# Antibody substitutions against a Planctomycetales coiled-coil protein

The target is a coiled coil domain-containing protein from Planctomycetales, possibly a single domain of it: MSDEKSQLDELIASLKQQRDQLAVQIELGKAEAKEEWNKVTAKLDQLSKDYEPLKEAVETSATGVFEALKLVANEVQDGFQRVRKSL

The starting binder is an antibody Fv with a heavy chain (HC) and a light chain (LC): VH: EVQLVQSGAEVKKPGSSVKVSCKASGGFFFGDNISWVRQAPGQGLEWMGVILPISGITNYAQKFQGRVTITADESTSTAYMELSSLRSEDTAVYYCARKNLLDPENDHPYWGQGTLVTVSS VL: NFMLTQPHSVSESPGKTVTISCTRSSGKIGDYYVQWYQQRPGSAPTTVIYENSKRPSGVPDRFSGSIDSSSNSASLTISGLKTEDEADYYCQSNPSKEKVAVFGGGTKLTVL

A model of the two together, with the target as the first chain:
Amino acid sequence: MSDEKSQLDELIASLKQQRDQLAVQIELGKAEAKEEWNKVTAKLDQLSKDYEPLKEAVETSATGVFEALKLVANEVQDGFQRVRKSL
Amino acid sequence: EVQLVQSGAEVKKPGSSVKVSCKASGGFFFGDNISWVRQAPGQGLEWMGVILPISGITNYAQKFQGRVTITADESTSTAYMELSSLRSEDTAVYYCARKNLLDPENDHPYWGQGTLVTVSS
Amino acid sequence: NFMLTQPHSVSESPGKTVTISCTRSSGKIGDYYVQWYQQRPGSAPTTVIYENSKRPSGVPDRFSGSIDSSSNSASLTISGLKTEDEADYYCQSNPSKEKVAVFGGGTKLTVL
Repeated sequence: MSDEKSQLDELIASLKQQRDQLAVQIELGKAEAKEEWNKVTAKLDQLSKDYEPLKEAVETSATGVFEALKLVANEVQDGFQRVRKSL
Repeated sequence: EVQLVQSGAEVKKPGSSVKVSCKASGGFFFGDNISWVRQAPGQGLEWMGVILPISGITNYAQKFQGRVTITADESTSTAYMELSSLRSEDTAVYYCARKNLLDPENDHPYWGQGTLVTVSS
Repeated sequence: NFMLTQPHSVSESPGKTVTISCTRSSGKIGDYYVQWYQQRPGSAPTTVIYENSKRPSGVPDRFSGSIDSSSNSASLTISGLKTEDEADYYCQSNPSKEKVAVFGGGTKLTVL
């Protein structure tokens, strides 16, 4: 199992947990935080959809795509940190 | 179509507890929340609390802290609100309301039909 | 001490326009989304406005919501009033620090 695929799996799972943990605070929180959370969760949803067909792919044939998806995952992580600050 | 069906009316004595159910047709999805709101006769709406059924995370209005417990059973797609140490002023219609935070076209509450709880001394 | 204050009642003739106000006592009205609910006698509430100004599917466009920062209030405006609009209307928003929801006291709309 390659390090990049394993790292991306773990990162996406962590991001979904962060989304879940923020949901009540977002429901009851400021509109600005809700709007940012919506943008970040839309990116996470798209990341998940783009990654799903690659779970069974041979990593060497898709190395550039895995690297690009990992950059998007890091942007989502930064986005959730901004949401936490605006709560 | 998203529907919420609540349990039937109840008559309770002061000091007892009541547990009202709210079944969500079609099941629970991630992003769902179930809120509980009550309305005393001739009065306005009063928010009690919320649950996110998939994660189990809850939040309660301070007025009800220690008396209310909100739970959900994902396998039966049912949320519950239990109110303990009942008083006559707890006589009200109890509503559940559902929305989904991840569906921007449906990020607004759909309400159950209401459950009358009467606390008679 | 957070409150949402609505007029107790309003009335207007069919075909006219009515505005129901919802004034926030502390914090900024624009910082937290406002919802509006309609409740006909004997029925559960239904959502007519969410996130300040959005209408659920099936709600006529004669229902509109707005925010006024200078008066720290939200408004529900109903144009082309119909007798079926006769109901209680509640606004709802959130306090600044407590993670709870709060309703206004409600407004009884009479269509004469």

The site covers two helical stretches of the target and the loop between them. The first offers nonpolar A23, V24 and L28 alongside charged R19, D20 and E27. The loop is G29 and K30, and the second stretch presents A31, K34, E35, W37 and T41.

Binder residues carry the prefix HC or LC, and target residues carry none. Numbering runs sequentially along each chain and follows no antibody scheme. Each candidate is made from, and compared with, the best design so far, called the template. All structures and outcomes here are a model's predictions, untested by experiment.

## 1. LC Y32S

Q: What happens when LC Y32S trades an aromatic ring in CDR-L1 for a small polar side chain?

A: Predicted affinity is lower. The tyrosine lies against G29 and K30 in the target's loop, and with serine the model finds no reliable binding arrangement. Glycine leaves the backbone exposed, a surface that a flat ring probably covers better than serine can.

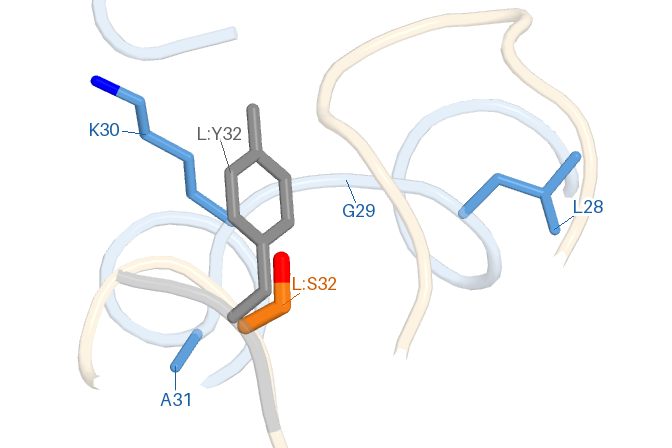
LC Y32S is overlaid on the template's pose near G29 and K30, with the old side chain gray, the new one orange and target residues blue. Each close-up shows one of several predicted models, with close polar atoms joined by dashes; a bond that most other predictions lack is treated as absent in the text.

## 2. HC L52Y

Q: How does CDR-H2 respond to the larger, aromatic side chain of HC L52Y?

A: By the model, this candidate is less likely to bind. Leucine rests on A23 and V24, whereas the tyrosine version cannot be placed with confidence. A long, rigid ring may need more room than this helix face allows.

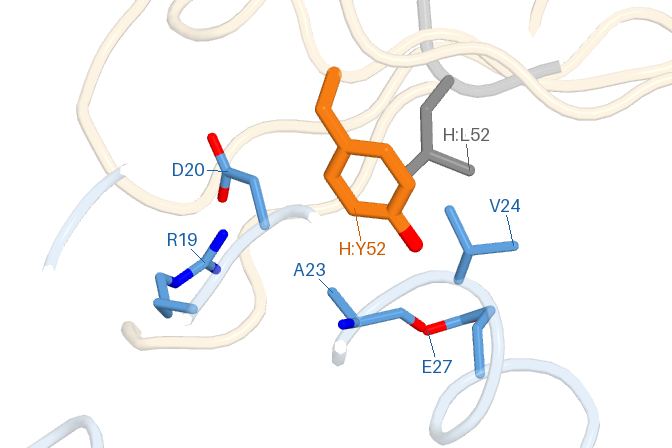
HC L52Y is shown with target D20, A23 and V24.

## 3. LC K99I

Q: LC K99I replaces a charged CDR-L3 residue with a hydrophobic one. What follows?

A: Predicted affinity falls. The lysine contacts L28, and with isoleucine the complex becomes uncertain. Although isoleucine looks a natural partner for leucine, lysine has a long, flexible hydrocarbon stem, which may reach L28 in a way that a shorter, branched chain cannot.

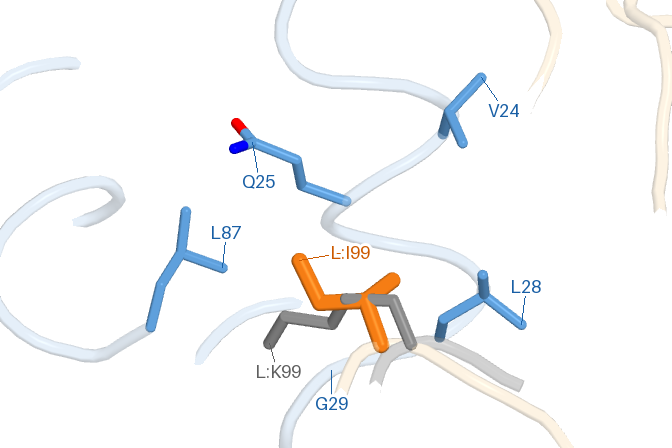
LC K99I appears beside target Q25, L28 and L87.

## 4. HC I57K

Q: What about the opposite exchange, HC I57K, in CDR-H2?

A: The model rates binding as less likely. Isoleucine makes a nonpolar contact with V24, and the lysine candidate has no dependable pose. Bringing a charge up to valine plausibly costs hydration with little in return.

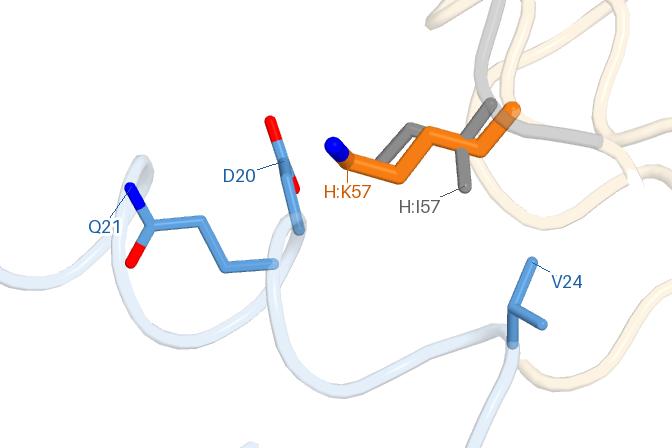
HC I57K is drawn with target D20, Q21 and V24.

## 5. HC V50W

Q: HC V50W puts the largest side chain into CDR-H2. Which way does the prediction move?

A: Toward lower affinity. Valine only grazes L28, which might suggest a gap to fill, yet tryptophan leaves the model unsure how the partners meet. Any space there is probably too small for its double ring.

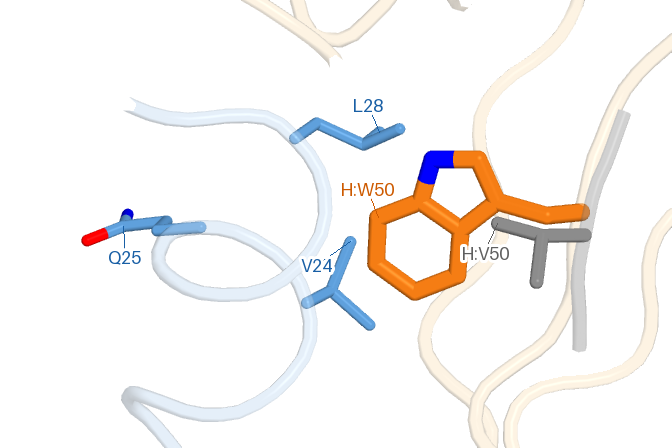
HC V50W is overlaid on the template's pose near target V24, Q25 and L28.

## 6. LC Y32L

Q: How does leucine compare with tyrosine in CDR-L1, in LC Y32L?

A: The candidate has lower predicted affinity. The ring's contact with G29 and K30 gives way to an unsettled complex. Since leucine is sizeable and nonpolar, hydrophobicity alone seems insufficient against this loop.

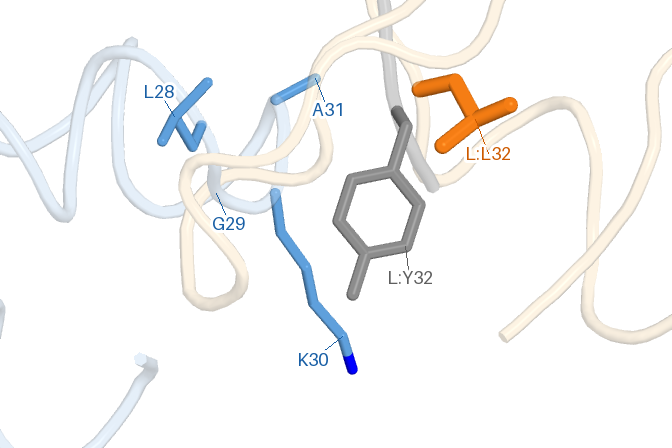
LC Y32L is superimposed on the template's pose beside target G29 and K30.

## 7. LC Y33N

Q: One position along CDR-L1, what does LC Y33N do?

A: It makes binding less likely, by the model. This tyrosine leans on A31 and K34 and hydrogen-bonds to E35, while asparagine yields no trustworthy placement. An amide can form hydrogen bonds too, but it probably lacks the reach and surface to do both jobs.

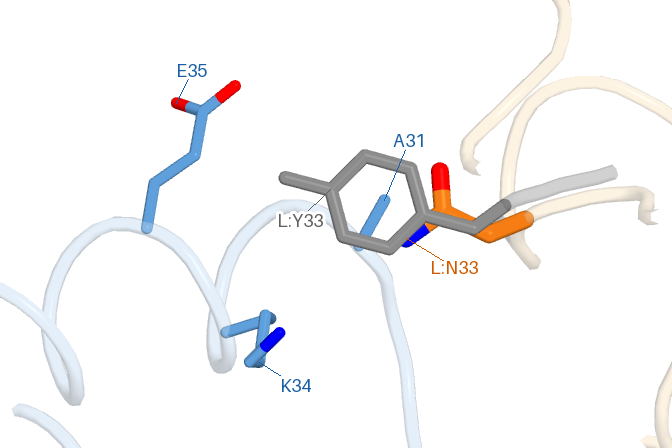
LC Y33N is shown with target A31, K34 and E35.

## 8. LC Y32Q

Q: LC Y32Q gives CDR-L1 a flexible, neutral polar side chain. How does it fare?

A: Computed affinity drops. Where tyrosine covers G29 and K30, glutamine gives no well-defined complex. Greater length than serine and a hydrogen-bonding tip apparently do not replace the ring.

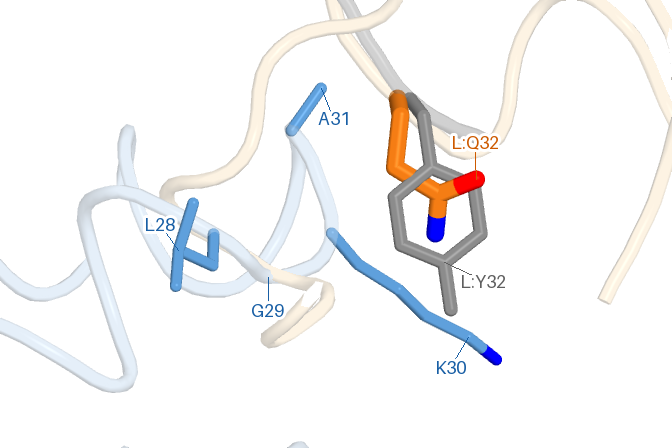
LC Y32Q is laid onto the template's pose near target G29 and K30.

## 9. LC Y32D

Q: And what does a negative charge do there, in LC Y32D?

A: This candidate is less likely to bind, according to the model. Aspartate could in principle pair with K30, but no convincing pose replaces the tyrosine's packing on G29 and K30. Taken with serine, leucine and glutamine, this suggests that the loop favors a broad aromatic face. The starting design remains the template.

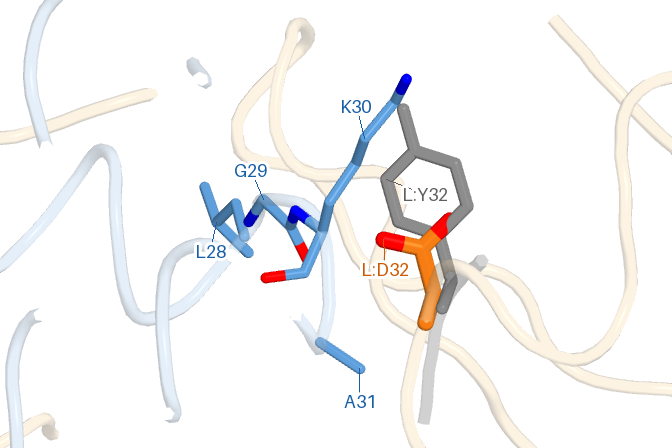
LC Y32D is overlaid on the template's pose beside target G29, K30 and A31.

## 10. HC N33V

Q: HC N33V exchanges an amide in CDR-H1 for a small nonpolar branch. What is the result?

A: Predicted affinity is higher, and this candidate becomes the template. Asparagine hardly reaches E27, whereas valine packs against it. HC K99, the salt-bridge partner of E27, now packs against it too, and the acidic HC D107 is no longer close to its negative charge. Valine may suit the hydrocarbon part of glutamate while leaving the charged end to lysine.

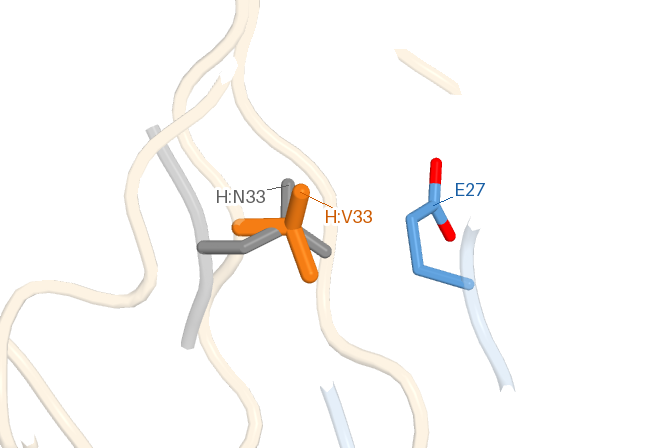
HC N33V is shown next to target E27.

## 11. LC D31N

Q: What comes of LC D31N, which removes a CDR-L1 charge while keeping nearly the same shape?

A: Modelled affinity is lower than the new template's. Both residues make the same backbone-to-backbone hydrogen bond with target A31, so the contacts do not explain the difference.

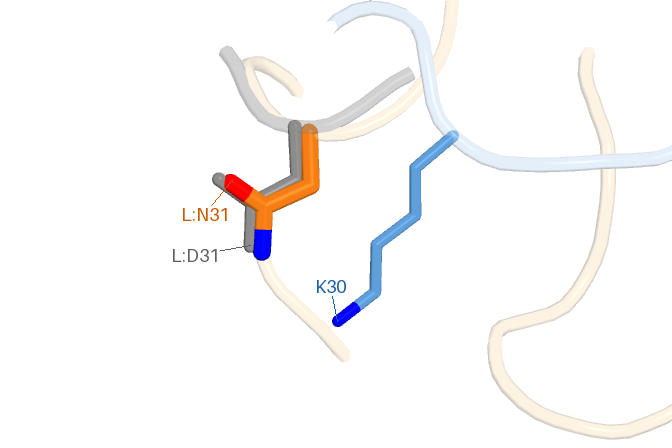
LC D31N appears with target K30.

## 12. HC I57V

Q: HC I57V shortens a CDR-H2 side chain by one carbon. What does the model make of it?

A: It finds the candidate far less likely to bind. Isoleucine sits against V24, and with valine the antibody has no secure placement. As lysine also lowers the prediction, this position seems to need both nonpolar character and sufficient reach. A conservative substitution can have a large effect.

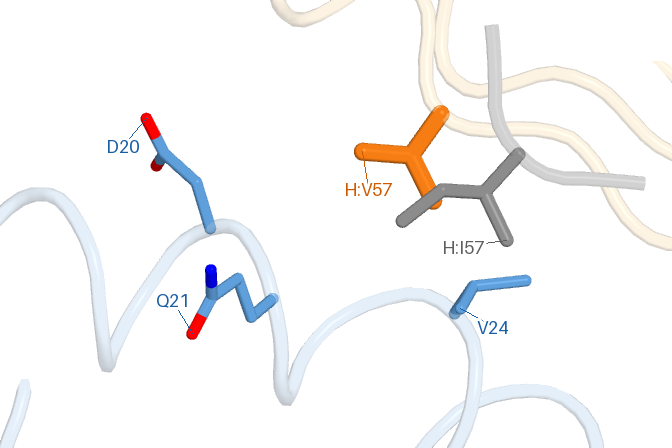
HC I57V is drawn beside target D20, Q21 and V24.

## 13. HC L101E

Q: How does an acid fare in CDR-H3, with HC L101E?

A: Predicted affinity is much lower. In the template, leucine touches A23 and W37, spanning the two helical stretches, but the glutamate candidate cannot be reliably positioned. A carboxylate is probably costly to bury against this nonpolar patch.

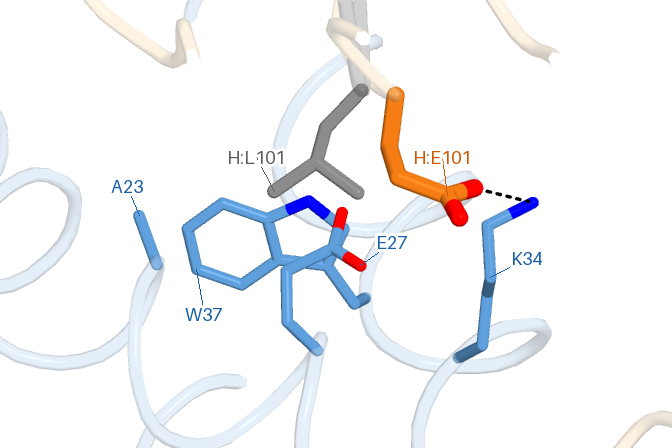
HC L101E is shown among target A23, E27, K34 and W37.

## 14. LC V100Y

Q: LC V100Y adds an aromatic ring to CDR-L3. What changes?

A: Binding becomes less likely, by the model. Tyrosine, like valine, only brushes L28, so its bulk adds no real packing. LC N94 gains a hydrogen bond to the backbone of E27, which leaves the decline unexplained by the contacts.

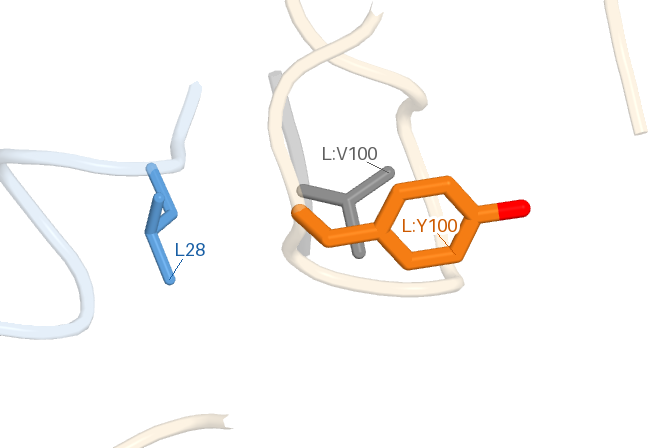
LC V100Y appears beside target L28.

## 15. LC N94S

Q: What if one polar CDR-L3 residue replaces another, as in LC N94S?

A: Predicted affinity falls sharply. Asparagine both packs against L28 and hydrogen-bonds to its backbone, and with serine the pose is in doubt. Backbone groups have little freedom to move toward a partner, so the shorter serine may be unable to keep that bond.

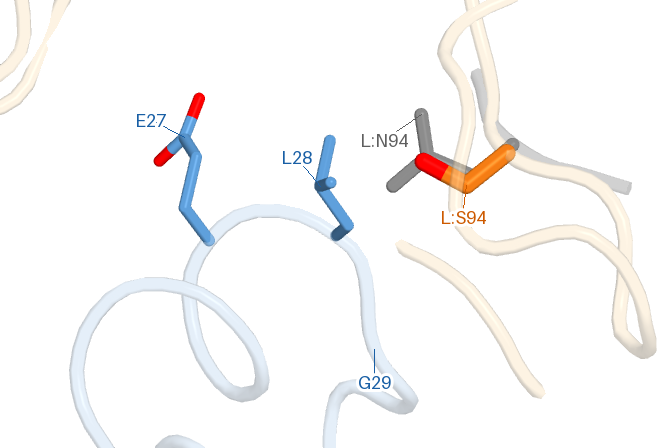
LC N94S is drawn with target E27, L28 and G29.

## 16. HC F30E

Q: HC F30E turns an aromatic CDR-H1 residue into an acid. How does it compare?

A: The candidate is more likely to bind, by the model, and becomes the template, retaining HC N33V. Phenylalanine lies against R19 and D20. Glutamate still packs against R19 and forms salt bridges with both K16 and R19, so it plausibly suits this charged patch better.

Other contacts shift as well. HC I57 gains packing with D20, HC N59 with V24 and HC L102 with R19, while HC V33 loses its packing with E27, and HC L52 with A23 and V24.

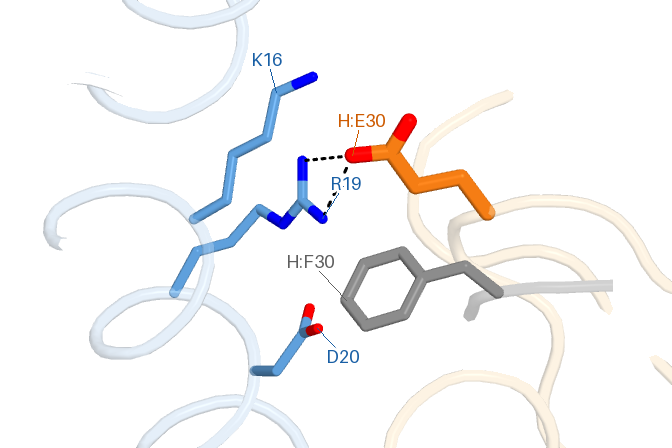
HC F30E is shown with target K16, R19 and D20.

## 17. HC L52A

Q: What happens when HC L52A cuts a CDR-H2 side chain down to a methyl group?

A: Predicted affinity is far higher, and the substitution joins the template. Leucine at this stage rests on D20, whereas alanine only skims A23 and V24. Around it, HC V33 now packs against both A23 and E27, and HC D107, which had come close to E27 again, is clear of it. The gain comes even though HC I57 loses its contact with D20 and HC E30 sits near that residue's like charge.

Since the larger tyrosine lowers the prediction in the starting design, a reasonable inference is that bulk here keeps neighboring residues from settling onto the helix.

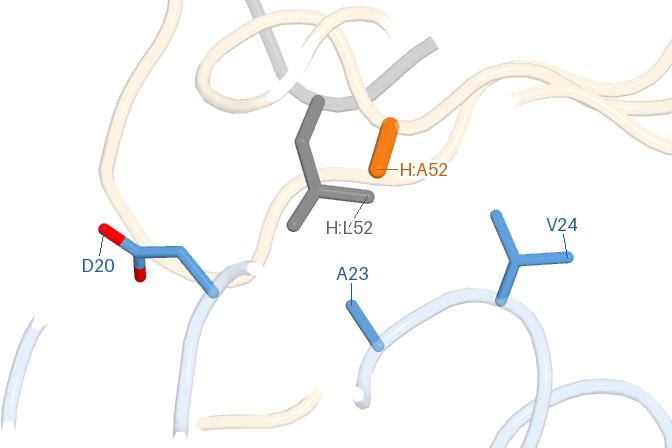
HC L52A appears with target D20, A23 and V24.

## 18. HC D107Q

Q: HC D107Q replaces a CDR-H3 acid with a longer, neutral amide. What is the effect?

A: Predicted affinity is about the same, and the template keeps aspartate. The salt bridge to K34 becomes a hydrogen bond with the same residue. A neutral partner may suffice, perhaps because LC E51 also offers K34 a negative charge.

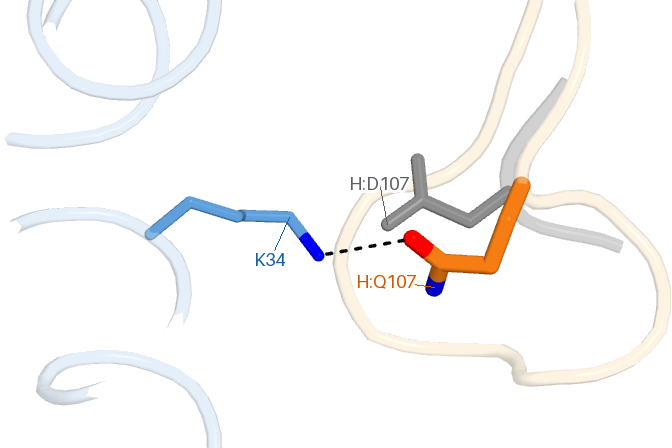
HC D107Q is drawn beside target K34.

## The resulting design and what the target favors

The best design is candidate 17, which carries HC F30E, HC N33V and HC L52A: VH: EVQLVQSGAEVKKPGSSVKVSCKASGGFFEGDVISWVRQAPGQGLEWMGVIAPISGITNYAQKFQGRVTITADESTSTAYMELSSLRSEDTAVYYCARKNLLDPENDHPYWGQGTLVTVSS VL: NFMLTQPHSVSESPGKTVTISCTRSSGKIGDYYVQWYQQRPGSAPTTVIYENSKRPSGVPDRFSGSIDSSSNSASLTISGLKTEDEADYYCQSNPSKEKVAVFGGGTKLTVL

Its predicted affinity is far higher than the starting design's, and its interface is modelled with confidence.

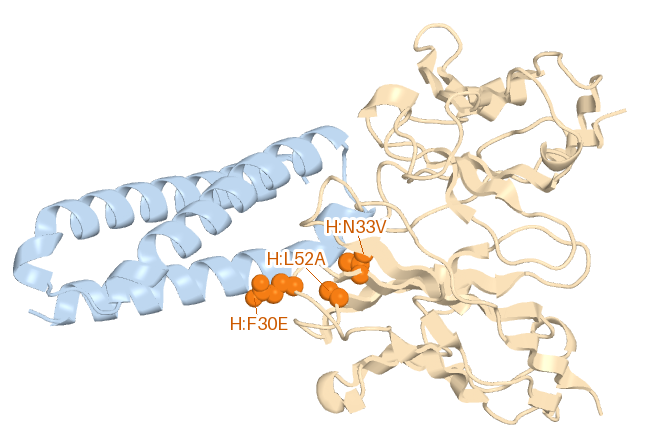
The whole final complex is shown with the target pale blue, the binder pale orange and the side chains that differ from the start as orange spheres.

On the heavy chain, the predictions favor an acid at HC 30 to pair with R19, a compact nonpolar residue at HC 33 against A23 and E27, and a very small one at HC 52. They favor keeping isoleucine at HC 57 against Q21 and V24, and leucine at HC 101 against A23, I26 and W37. At HC 107, either aspartate or glutamine serves K34. The salt bridge from HC K99 to E27 and the packing of HC L102 on R19, W37 and T41 also belong to the interface, though no substitution tests them.

On the light chain, the predictions favor tyrosine at LC 32 over the G29 and K30 loop, and tyrosine at LC 33 against A31, K34 and E35. Aspartate is preferred to asparagine at LC 31, for unclear reasons. LC N94 and LC K99 are best kept around L28, which they surround together with HC W47, HC V50 and HC N59.

The predictions disfavor large rings at HC 50, HC 52 and LC 100, charges in place of the nonpolar side chains at HC 57 and HC 101, shorter side chains at HC 57, LC 94 and LC 99, and the loss of either CDR-L1 tyrosine.